Student: The target is an HTH LytTR-type domain-containing protein from Rudanella.

Target sequence: MKNLQPGMLHVPSYGPVVVQEITYLRAEGNYCYVYARPFIRPILCATPLAGFAQQLPGFLRPHKSYLVNPQHVDAFEQRPENTKCYRLRLRGGVVLPVARRRIGYTVAELVDAVGPLCRQ

Starting minibinder: NKLEEMVKLMIEALKEFVKLISGEYGKSSKAGLQAMVEYYERMKELVKGVSRKEFRKRVIEEAKKNGIELSKETIEFINVIIEKLFKNQ

Computed backbone of the complex, before any changes:
């Protein structure tokens, strides 16, 4: 299918999803869950996370199991009692891990992604 | 000199990055991120015509002079920021 509209992601067995509404994707076993507003439950899809990562070049991958829309990131946080454990807090309160090996990458990606939105 | 102004901005961004990852404690993580964004945006305004290789060399040299530890996380941050700055030329 070559007729995807800009800003839409085709999710196999579901259909088009507005990219701006996707908050994050999560790999689990042989499946991937797509979390998108306004849905409470994620869309289940048998597509590897790497396949979605190729279609979503603006999303960041702070952990092997998560692909995150930086537009929905509220904070980069250090866990209170562990100086080497970091997490992303998304709007709505979801908290996702940041792999130690991806700390520099994650912060750099946020710096690039948030800049245009903060220039007001 | 655009090269040296960019190097100064990158050093300031690195100081904020080190504070953020060293556990400089929740409250300032947003302000630190915002400061890094501001330095990055200014670097984007200056990058035209600047040598990628010379910039990276100068950043590493200047970071050492400023006592910035070049940990794996810091090197990764530098490399990703440089990739993004020079990708838009």
């Amino acid at each position: 299918m070559k007729n995807l509209q800009p800003g839409m992601l085709h999710v196999p067995s579901y259909g088009p999803v507005v990219v701006q509404e996707i908050t994050y994707l999560r790999a689990e076993g042989n499946y991937c869950y797509v979390y998108a507003r306004p849905f409470i439950r994620p869309i289940l899809c048998a597509t590897p996370l790497a396949g979605f990562a190729q279609q979503l070049p603006g999303f960041l991958r702070p952990h092997k199991s998560y692909l995150v829309n930086p537009q929905h990131v509220d904070a980069f946080e250090q866990r209170p009692e562990n100086t080497k454990c970091y997490r992303l807090r998304l709007r709505g309160g979801v908290v996702l891990p940041v792999a130690r090996r991806r700390i520099g990458y994650t912060v750099a990606e946020l710096v690039d992604a948030v800049g245009p939105l903060c220039r007001q | 000199n655009k090269l040296e102004e960019m190097v100064k901005l990158m050093i300031e961004a690195l100081k904020e990055f080190v504070k953020l990852i060293s556990g400089e404690y929740g409250k300032s993580s947003k302000a630190g991120l915002q400061a890094m964004v501001e330095y990055y945006e200014r670097m984007k305004e200056l990058v035209k015509g600047v040598s990628r290789k010379e910039f990276r060399k100068r950043v590493i040299e200047e970071a050492k002079k400023n006592g910035i530890e070049l940990s794996k996380e810091t090197i990764e941050f530098i490399n990703v920021i440089i990739e993004k700055l020079f990708k838009n030329q």

Tutor: All structures and effects on binding here are a model's predictions, not measurements.

Student: The first candidate mutates the binder with I21L and Y40F. Ile21, in helix 1, hydrogen-bonds through its backbone to target Tyr86. Tyr40, in helix 2, lies against target Val111 and Asp112 and hydrogen-bonds to the latter. What happens?

Tutor: This is a better predicted binder and becomes the running best. Leu21 nestles against target Phe76, Tyr86 and Ile103, and its backbone now also bonds to target Gln78. Phe40 keeps the packing without the hydrogen bond. Fuller hydrophobic contact may explain the gain, though neither mutation is tested alone.

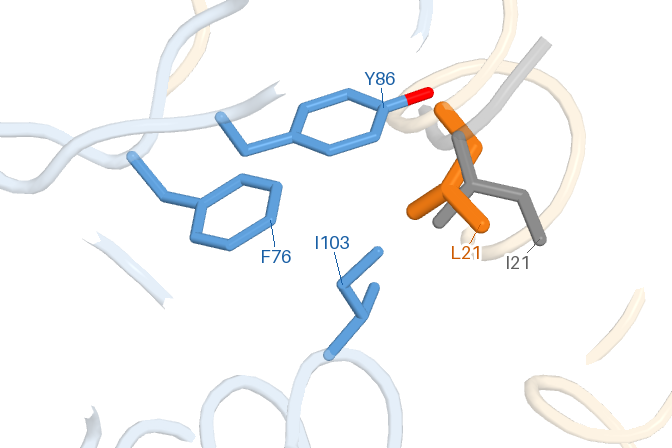
I21L beside target Phe76, Tyr86 and Ile103, with the old side chain gray, the new one orange and target residues blue. Dashes in these pictures mark polar contacts in a single prediction; the description keeps to bonds found in a majority of the models.

Student: From there, what about L21F and S29A? Leu21 has those new contacts, and Ser29, in helix 2, touches target Phe76 and hydrogen-bonds to its backbone.

Tutor: The candidate is a much poorer predicted binder. Phe21 retains only target Ile103, and Ala29 touches Phe76 but has no hydroxyl to bond with. The ring may fit badly where leucine sat, and the lost bond could add to the cost.

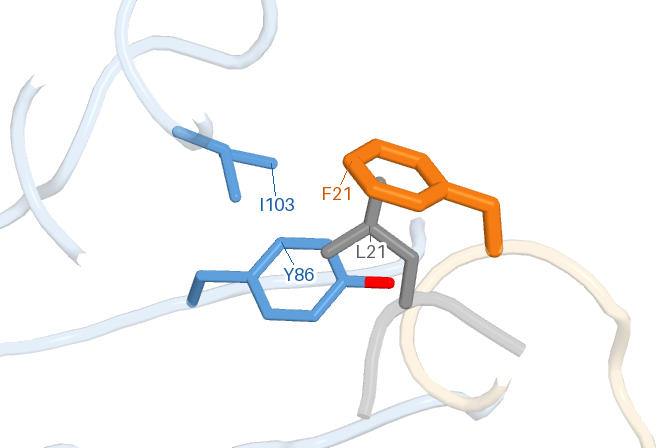
L21F near target Tyr86 and Ile103, with the old binder laid onto the new pose.

Student: Suppose Ser29, with its bond to target Phe76, changes through S29I, alongside Q34M. Gln34, also in helix 2, has no steady contact.

Tutor: That gives a poorer predicted binder. Met34 reaches target Cys118, but Ile29 rests on Phe76 without a hydrogen bond, and binder Leu21 loses target Ile103. Perhaps greasy contact cannot replace a small hydroxyl that satisfies the target strand's backbone.

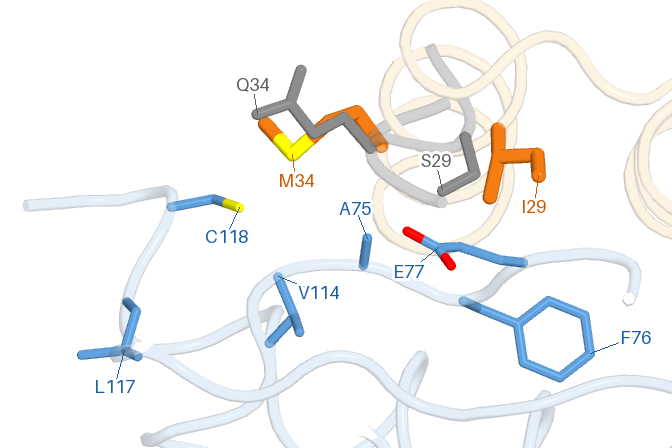
S29I and Q34M with target Ala75, Phe76, Glu77, Val114, Leu117 and Cys118.

Student: And F40K with E73L? Phe40 covers target Val111 and Asp112, while the binder's Glu73, in helix 4, leans on target Ile103.

Tutor: It is a far poorer predicted binder. Both new residues keep those partners, and Lys40 adds a bond to Asp112's backbone. Elsewhere, though, packing on target Ile103, Gly104 and Glu109 thins. A charged, flexible chain may cover Val111 less well than a ring, but Leu73 could also be responsible.

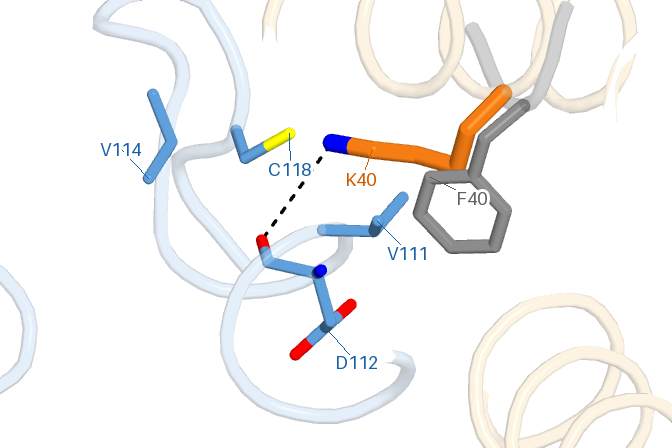
F40K with target Val111, Asp112, Val114 and Cys118.

Student: How do L21E and G23K fare? Leu21 sits against target Phe76, Tyr86 and Ile103, and Gly23, in a loop, only grazes target Gln78.

Tutor: They make a much poorer predicted binder. Glu21 keeps just its backbone bond to Tyr86, and Lys23 still hardly reaches Gln78. A carboxylate is costly to strip of water, so it probably suits this hydrophobic patch badly.

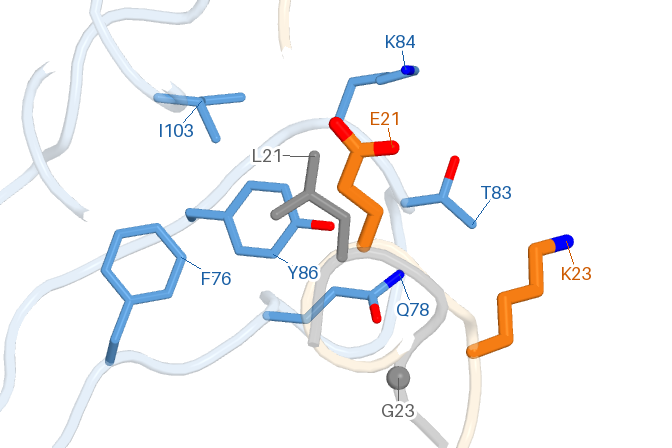
L21E and G23K with target Phe76, Gln78, Thr83, Lys84, Tyr86 and Ile103.

Student: Take S29R and E76K. Ser29 bonds to target Phe76. The binder's Glu76, in helix 4, lies against target Gly104 and Tyr105 and hydrogen-bonds to their backbone.

Tutor: The result is a poorer predicted binder. Arg29 merely brushes the target, and Lys76 bonds to the backbone of target Arg101 instead. Binder Glu73 picks up backbone bonds to target Ile103 and Gly104, while Leu21 loses much of its contact. Lysine cannot accept hydrogen bonds from the exposed amides at the start of the target helix, which may contribute.

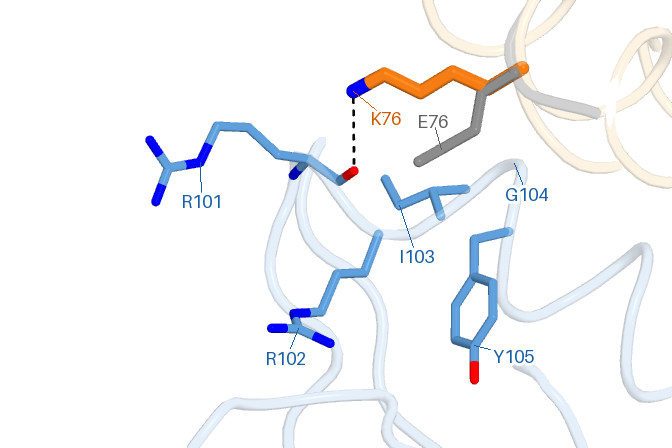
E76K with target Arg101, Arg102, Ile103, Gly104 and Tyr105.

Student: What of L21V and F40R? Leu21 contacts target Phe76, Tyr86 and Ile103, and Phe40 contacts target Val111 and Asp112.

Tutor: Here we get a poorer predicted binder, even though Arg40 keeps the packing and adds hydrogen bonds and a salt bridge with Asp112. Val21 holds only the backbone bond to Tyr86. Like the original isoleucine, it branches close to the backbone and seems to lack leucine's fit.

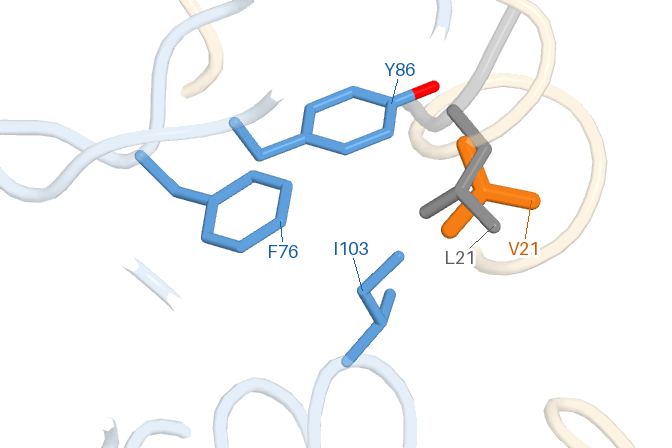
L21V with target Phe76, Tyr86 and Ile103.

Student: Next come L20Q and G23S. Leu20, in helix 1, rests on target Phe76 and Val107, while Gly23 skims target Gln78.

Tutor: This pair yields a far poorer predicted binder. Gln20 loses both partners and only brushes target Tyr86, and Ser23 stays peripheral. The likely cost is a polar amide replacing a leucine that joined the target's strand and helix through nonpolar contact.

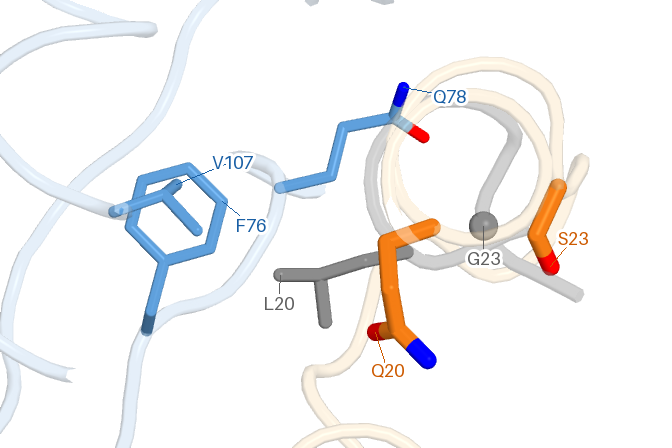
L20Q and G23S with target Phe76, Gln78 and Val107.

Student: And L20K with E76D? Leu20 touches target Phe76 and Val107, and the binder's Glu76 bonds to the backbone of target Gly104 and Tyr105.

Tutor: A much poorer predicted binder comes out. Lys20 scarcely touches the target, and neighboring Leu21 loses target Phe76 and Ile103. Asp76 still contacts Gly104 but makes neither hydrogen bond. Plausibly the charge unsettles the hydrophobic patch, while aspartate is too short for the helix tip.

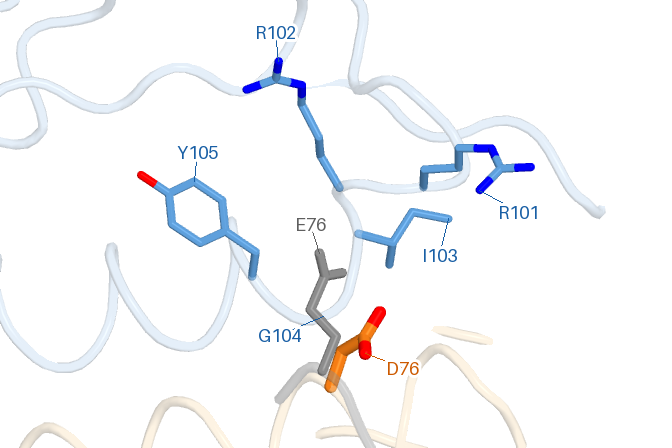
E76D with target Arg101, Arg102, Ile103, Gly104 and Tyr105.

Student: What if L21E is paired with F40Y? That alters the leucine on target Phe76, Tyr86 and Ile103 and the ring on target Val111 and Asp112.

Tutor: The candidate is a far poorer predicted binder. Tyr40 regains its bond to Asp112, but Glu21 again loses the packing, and binder Leu33 and Val37 let go of target Leu110 and Val114. Both glutamate candidates fare badly with different partners, which casts suspicion on position 21.

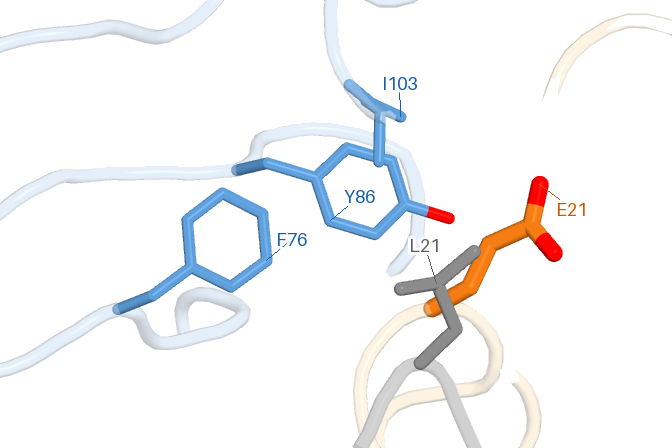
L21E with target Phe76, Tyr86 and Ile103.

Student: Consider L21Q and E73D, where Leu21 and the binder's Glu73 both touch target Ile103, and Leu21 also touches target Phe76 and Tyr86.

Tutor: It is a much poorer predicted binder. Gln21 preserves the backbone bonds to target Gln78 and Tyr86 but none of the packing, and Asp73 only grazes the target. Binder Leu20 and Glu76 lose contacts too. Backbone bonds apparently cannot stand in for leucine's side chain.

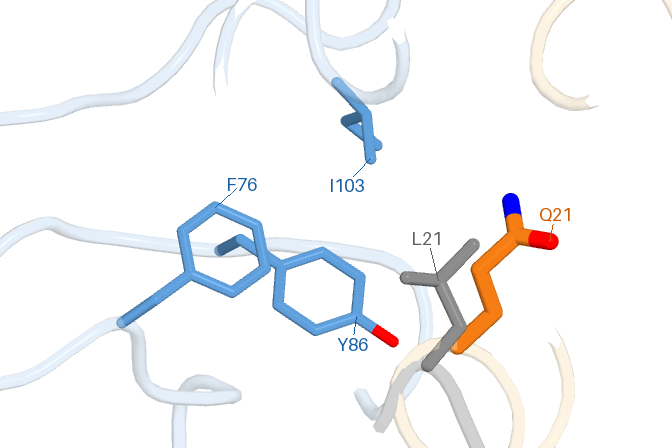
L21Q with target Phe76, Tyr86 and Ile103.

Student: How about E38D and F77H? Glu38, in helix 2, has no stable contact. Phe77, in helix 4, lies across target Gly104, Val107 and Ala108.

Tutor: These give a poorer predicted binder. Asp38 remains uninvolved. His77 keeps the same partners and bonds to Gly104's backbone, but binder Leu20, Leu21 and Glu76 each lose some contact. The flat, nonpolar surface left by glycine and alanine probably prefers the more hydrophobic ring.

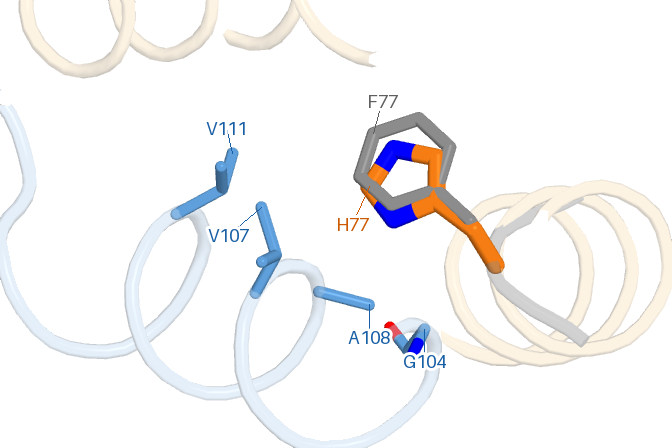
F77H with target Gly104, Val107, Ala108 and Val111.

Student: What do L20A and K84Y do? Leu20 sits on target Phe76 and Val107. The binder's Lys84, in helix 4, forms salt bridges with target Glu109 and Asp112.

Tutor: They produce a far poorer predicted binder, and its placement is too uncertain to read contacts from. Alanine removes hydrophobic bulk and tyrosine removes a complementary charge, so either could be the cause.

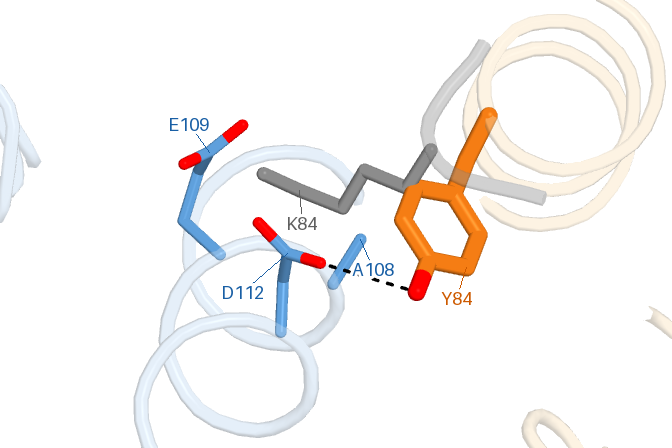
K84Y with target Ala108, Glu109 and Asp112.

Student: Now S22A and V37G. Ser22, in helix 1, just brushes target Gln78, and Val37, in helix 2, presses on target Val111 and Val114.

Tutor: This candidate is a better predicted binder, so it takes over as the running best. Ala22 stays marginal, Gly37 hardly touches Val111, and binder Gln34 now meets Val114. Removing bulk might let helix 2 settle differently, but glycine usually destabilizes helices, and the contacts do not really explain the gain.

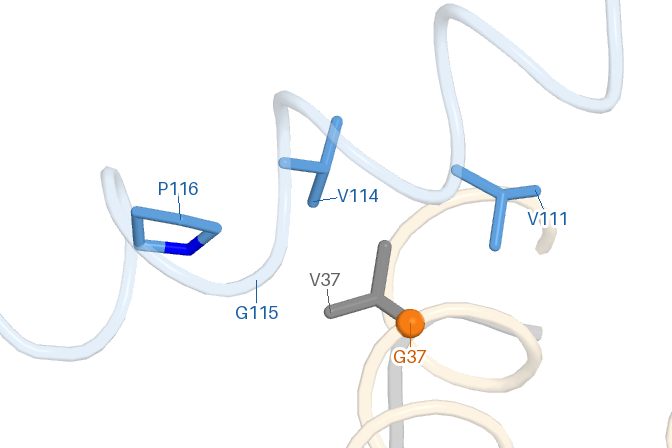
V37G with target Val111, Val114, Gly115 and Pro116.

Student: On that design, what about Q34K and E76Q? Gln34 now touches target Val114 and Cys118, and the binder's Glu76 still bonds to target Gly104 and Tyr105.

Tutor: It is about as good a predicted binder, and the running best stands. Lys34 keeps both partners. Gln76 keeps the backbone bonds and adds one to target Arg101, suggesting that a negative charge is not required here.

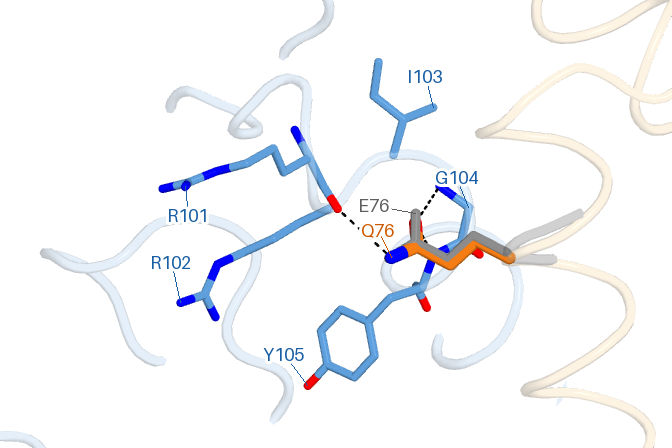
E76Q with target Arg101, Arg102, Ile103, Gly104 and Tyr105.

Student: And L33Y with E76H? Leu33, in helix 2, contacts target Leu110, while the binder's Glu76 caps the target helix at Gly104 and Tyr105.

Tutor: The pair makes neither a better nor a poorer predicted binder. Tyr33 spreads over target Ala75, Phe76, Leu110 and Val114 and bonds to target Val73's backbone. His76 keeps the packing but bonds to target Arg101's backbone instead. Gains and losses may cancel, or both sites may simply be tolerant.

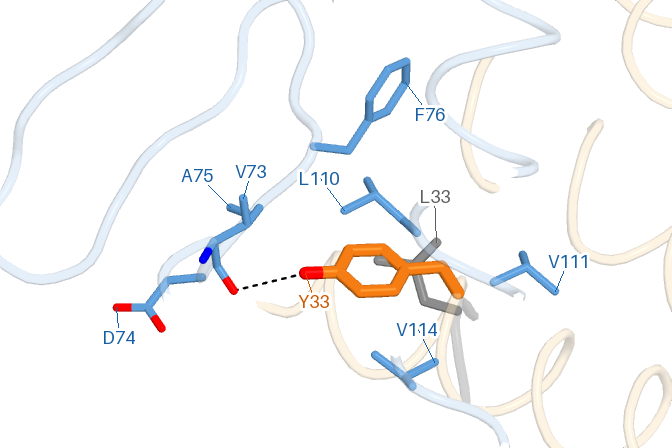
L33Y with target Val73, Asp74, Ala75, Phe76, Leu110, Val111 and Val114.

Student: What happens with A22M and E73S? Ala22 skims target Gln78, and the binder's Glu73 touches target Ile103.

Tutor: The candidate is a comparable predicted binder. Met22 remains at the fringe and Ser73 still touches Ile103, so that contact seems to need neither glutamate's length nor its charge.

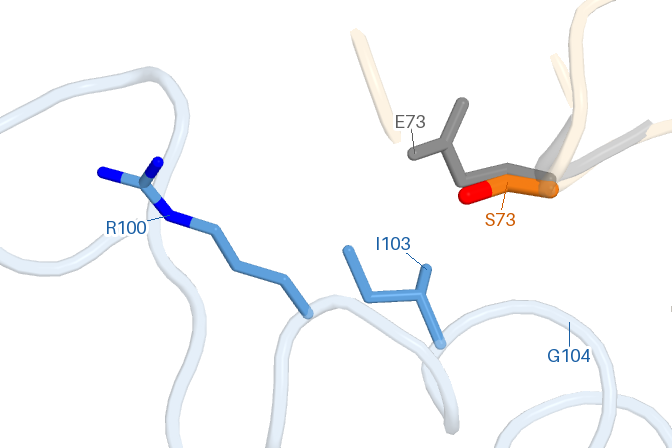
E73S with target Arg100, Ile103 and Gly104.

Student: Suppose we take A22S and Q34N, with Ala22 grazing target Gln78 and Gln34 against target Val114 and Cys118?

Tutor: That is an essentially unchanged predicted binder. Ser22 makes little contact, and the shorter Asn34 keeps only Cys118. Since serine returns without evident cost, the earlier gain may owe more to Gly37, though the accompanying mutation leaves that uncertain.

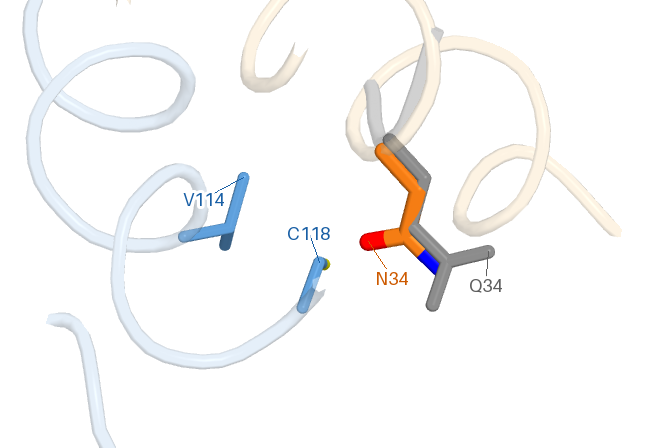
Q34N with target Val114 and Cys118.

Student: How about K27M and K44I? Lys27, in a loop, brushes target Ala75, and Lys44, in helix 2, brushes target Asp112.

Tutor: They leave a similarly good predicted binder. Neither new residue makes a steady contact, so both positions probably lie outside the working interface.

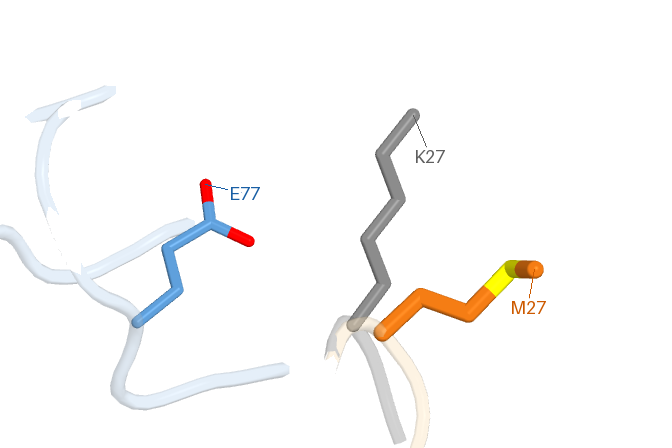
K27M with target Glu77.

Student: Which design comes out best overall?

Tutor: The one carrying I21L, Y40F, S22A and V37G. It is a better predicted binder than the start, with a confidently modelled interface.

Its sequence: NKLEEMVKLMIEALKEFVKLLAGEYGKSSKAGLQAMGEYFERMKELVKGVSRKEFRKRVIEEAKKNGIELSKETIEFINVIIEKLFKNQ

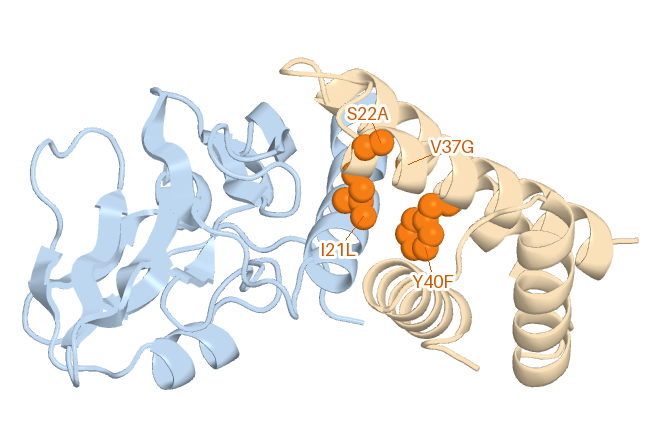
The whole final complex, with the target pale blue, the binder pale orange and side chains that differ from the start as orange spheres.

Student: So what does this target want from a binder?

Tutor: The predictions favor a hydrophobic center, although the paired mutations make each assignment an inference. Leucines at binder positions 20 and 21 cover target Phe76, Tyr86, Ile103 and Val107. Phe77 lies on the target helix around Gly104 and Ala108, and Phe40 covers target Val111. Binder Phe17, Met36, Val80 and Ile81 also line that helix, but are never varied.

Around this center, the predictions favor a small hydroxyl at binder position 29 for target Phe76's backbone, and glutamate or glutamine at 76 for the helix tip, with histidine tolerated. Binder Lys84 complements target Glu109 and Asp112. Glycine is accommodated at binder position 37, and 22, 27, 34 and 44 look permissive.

They argue against polar or charged side chains at 20 and 21, other shapes in place of Leu21, positive charge at 40, and giving up hydrophobic fit for an extra hydrogen bond or salt bridge.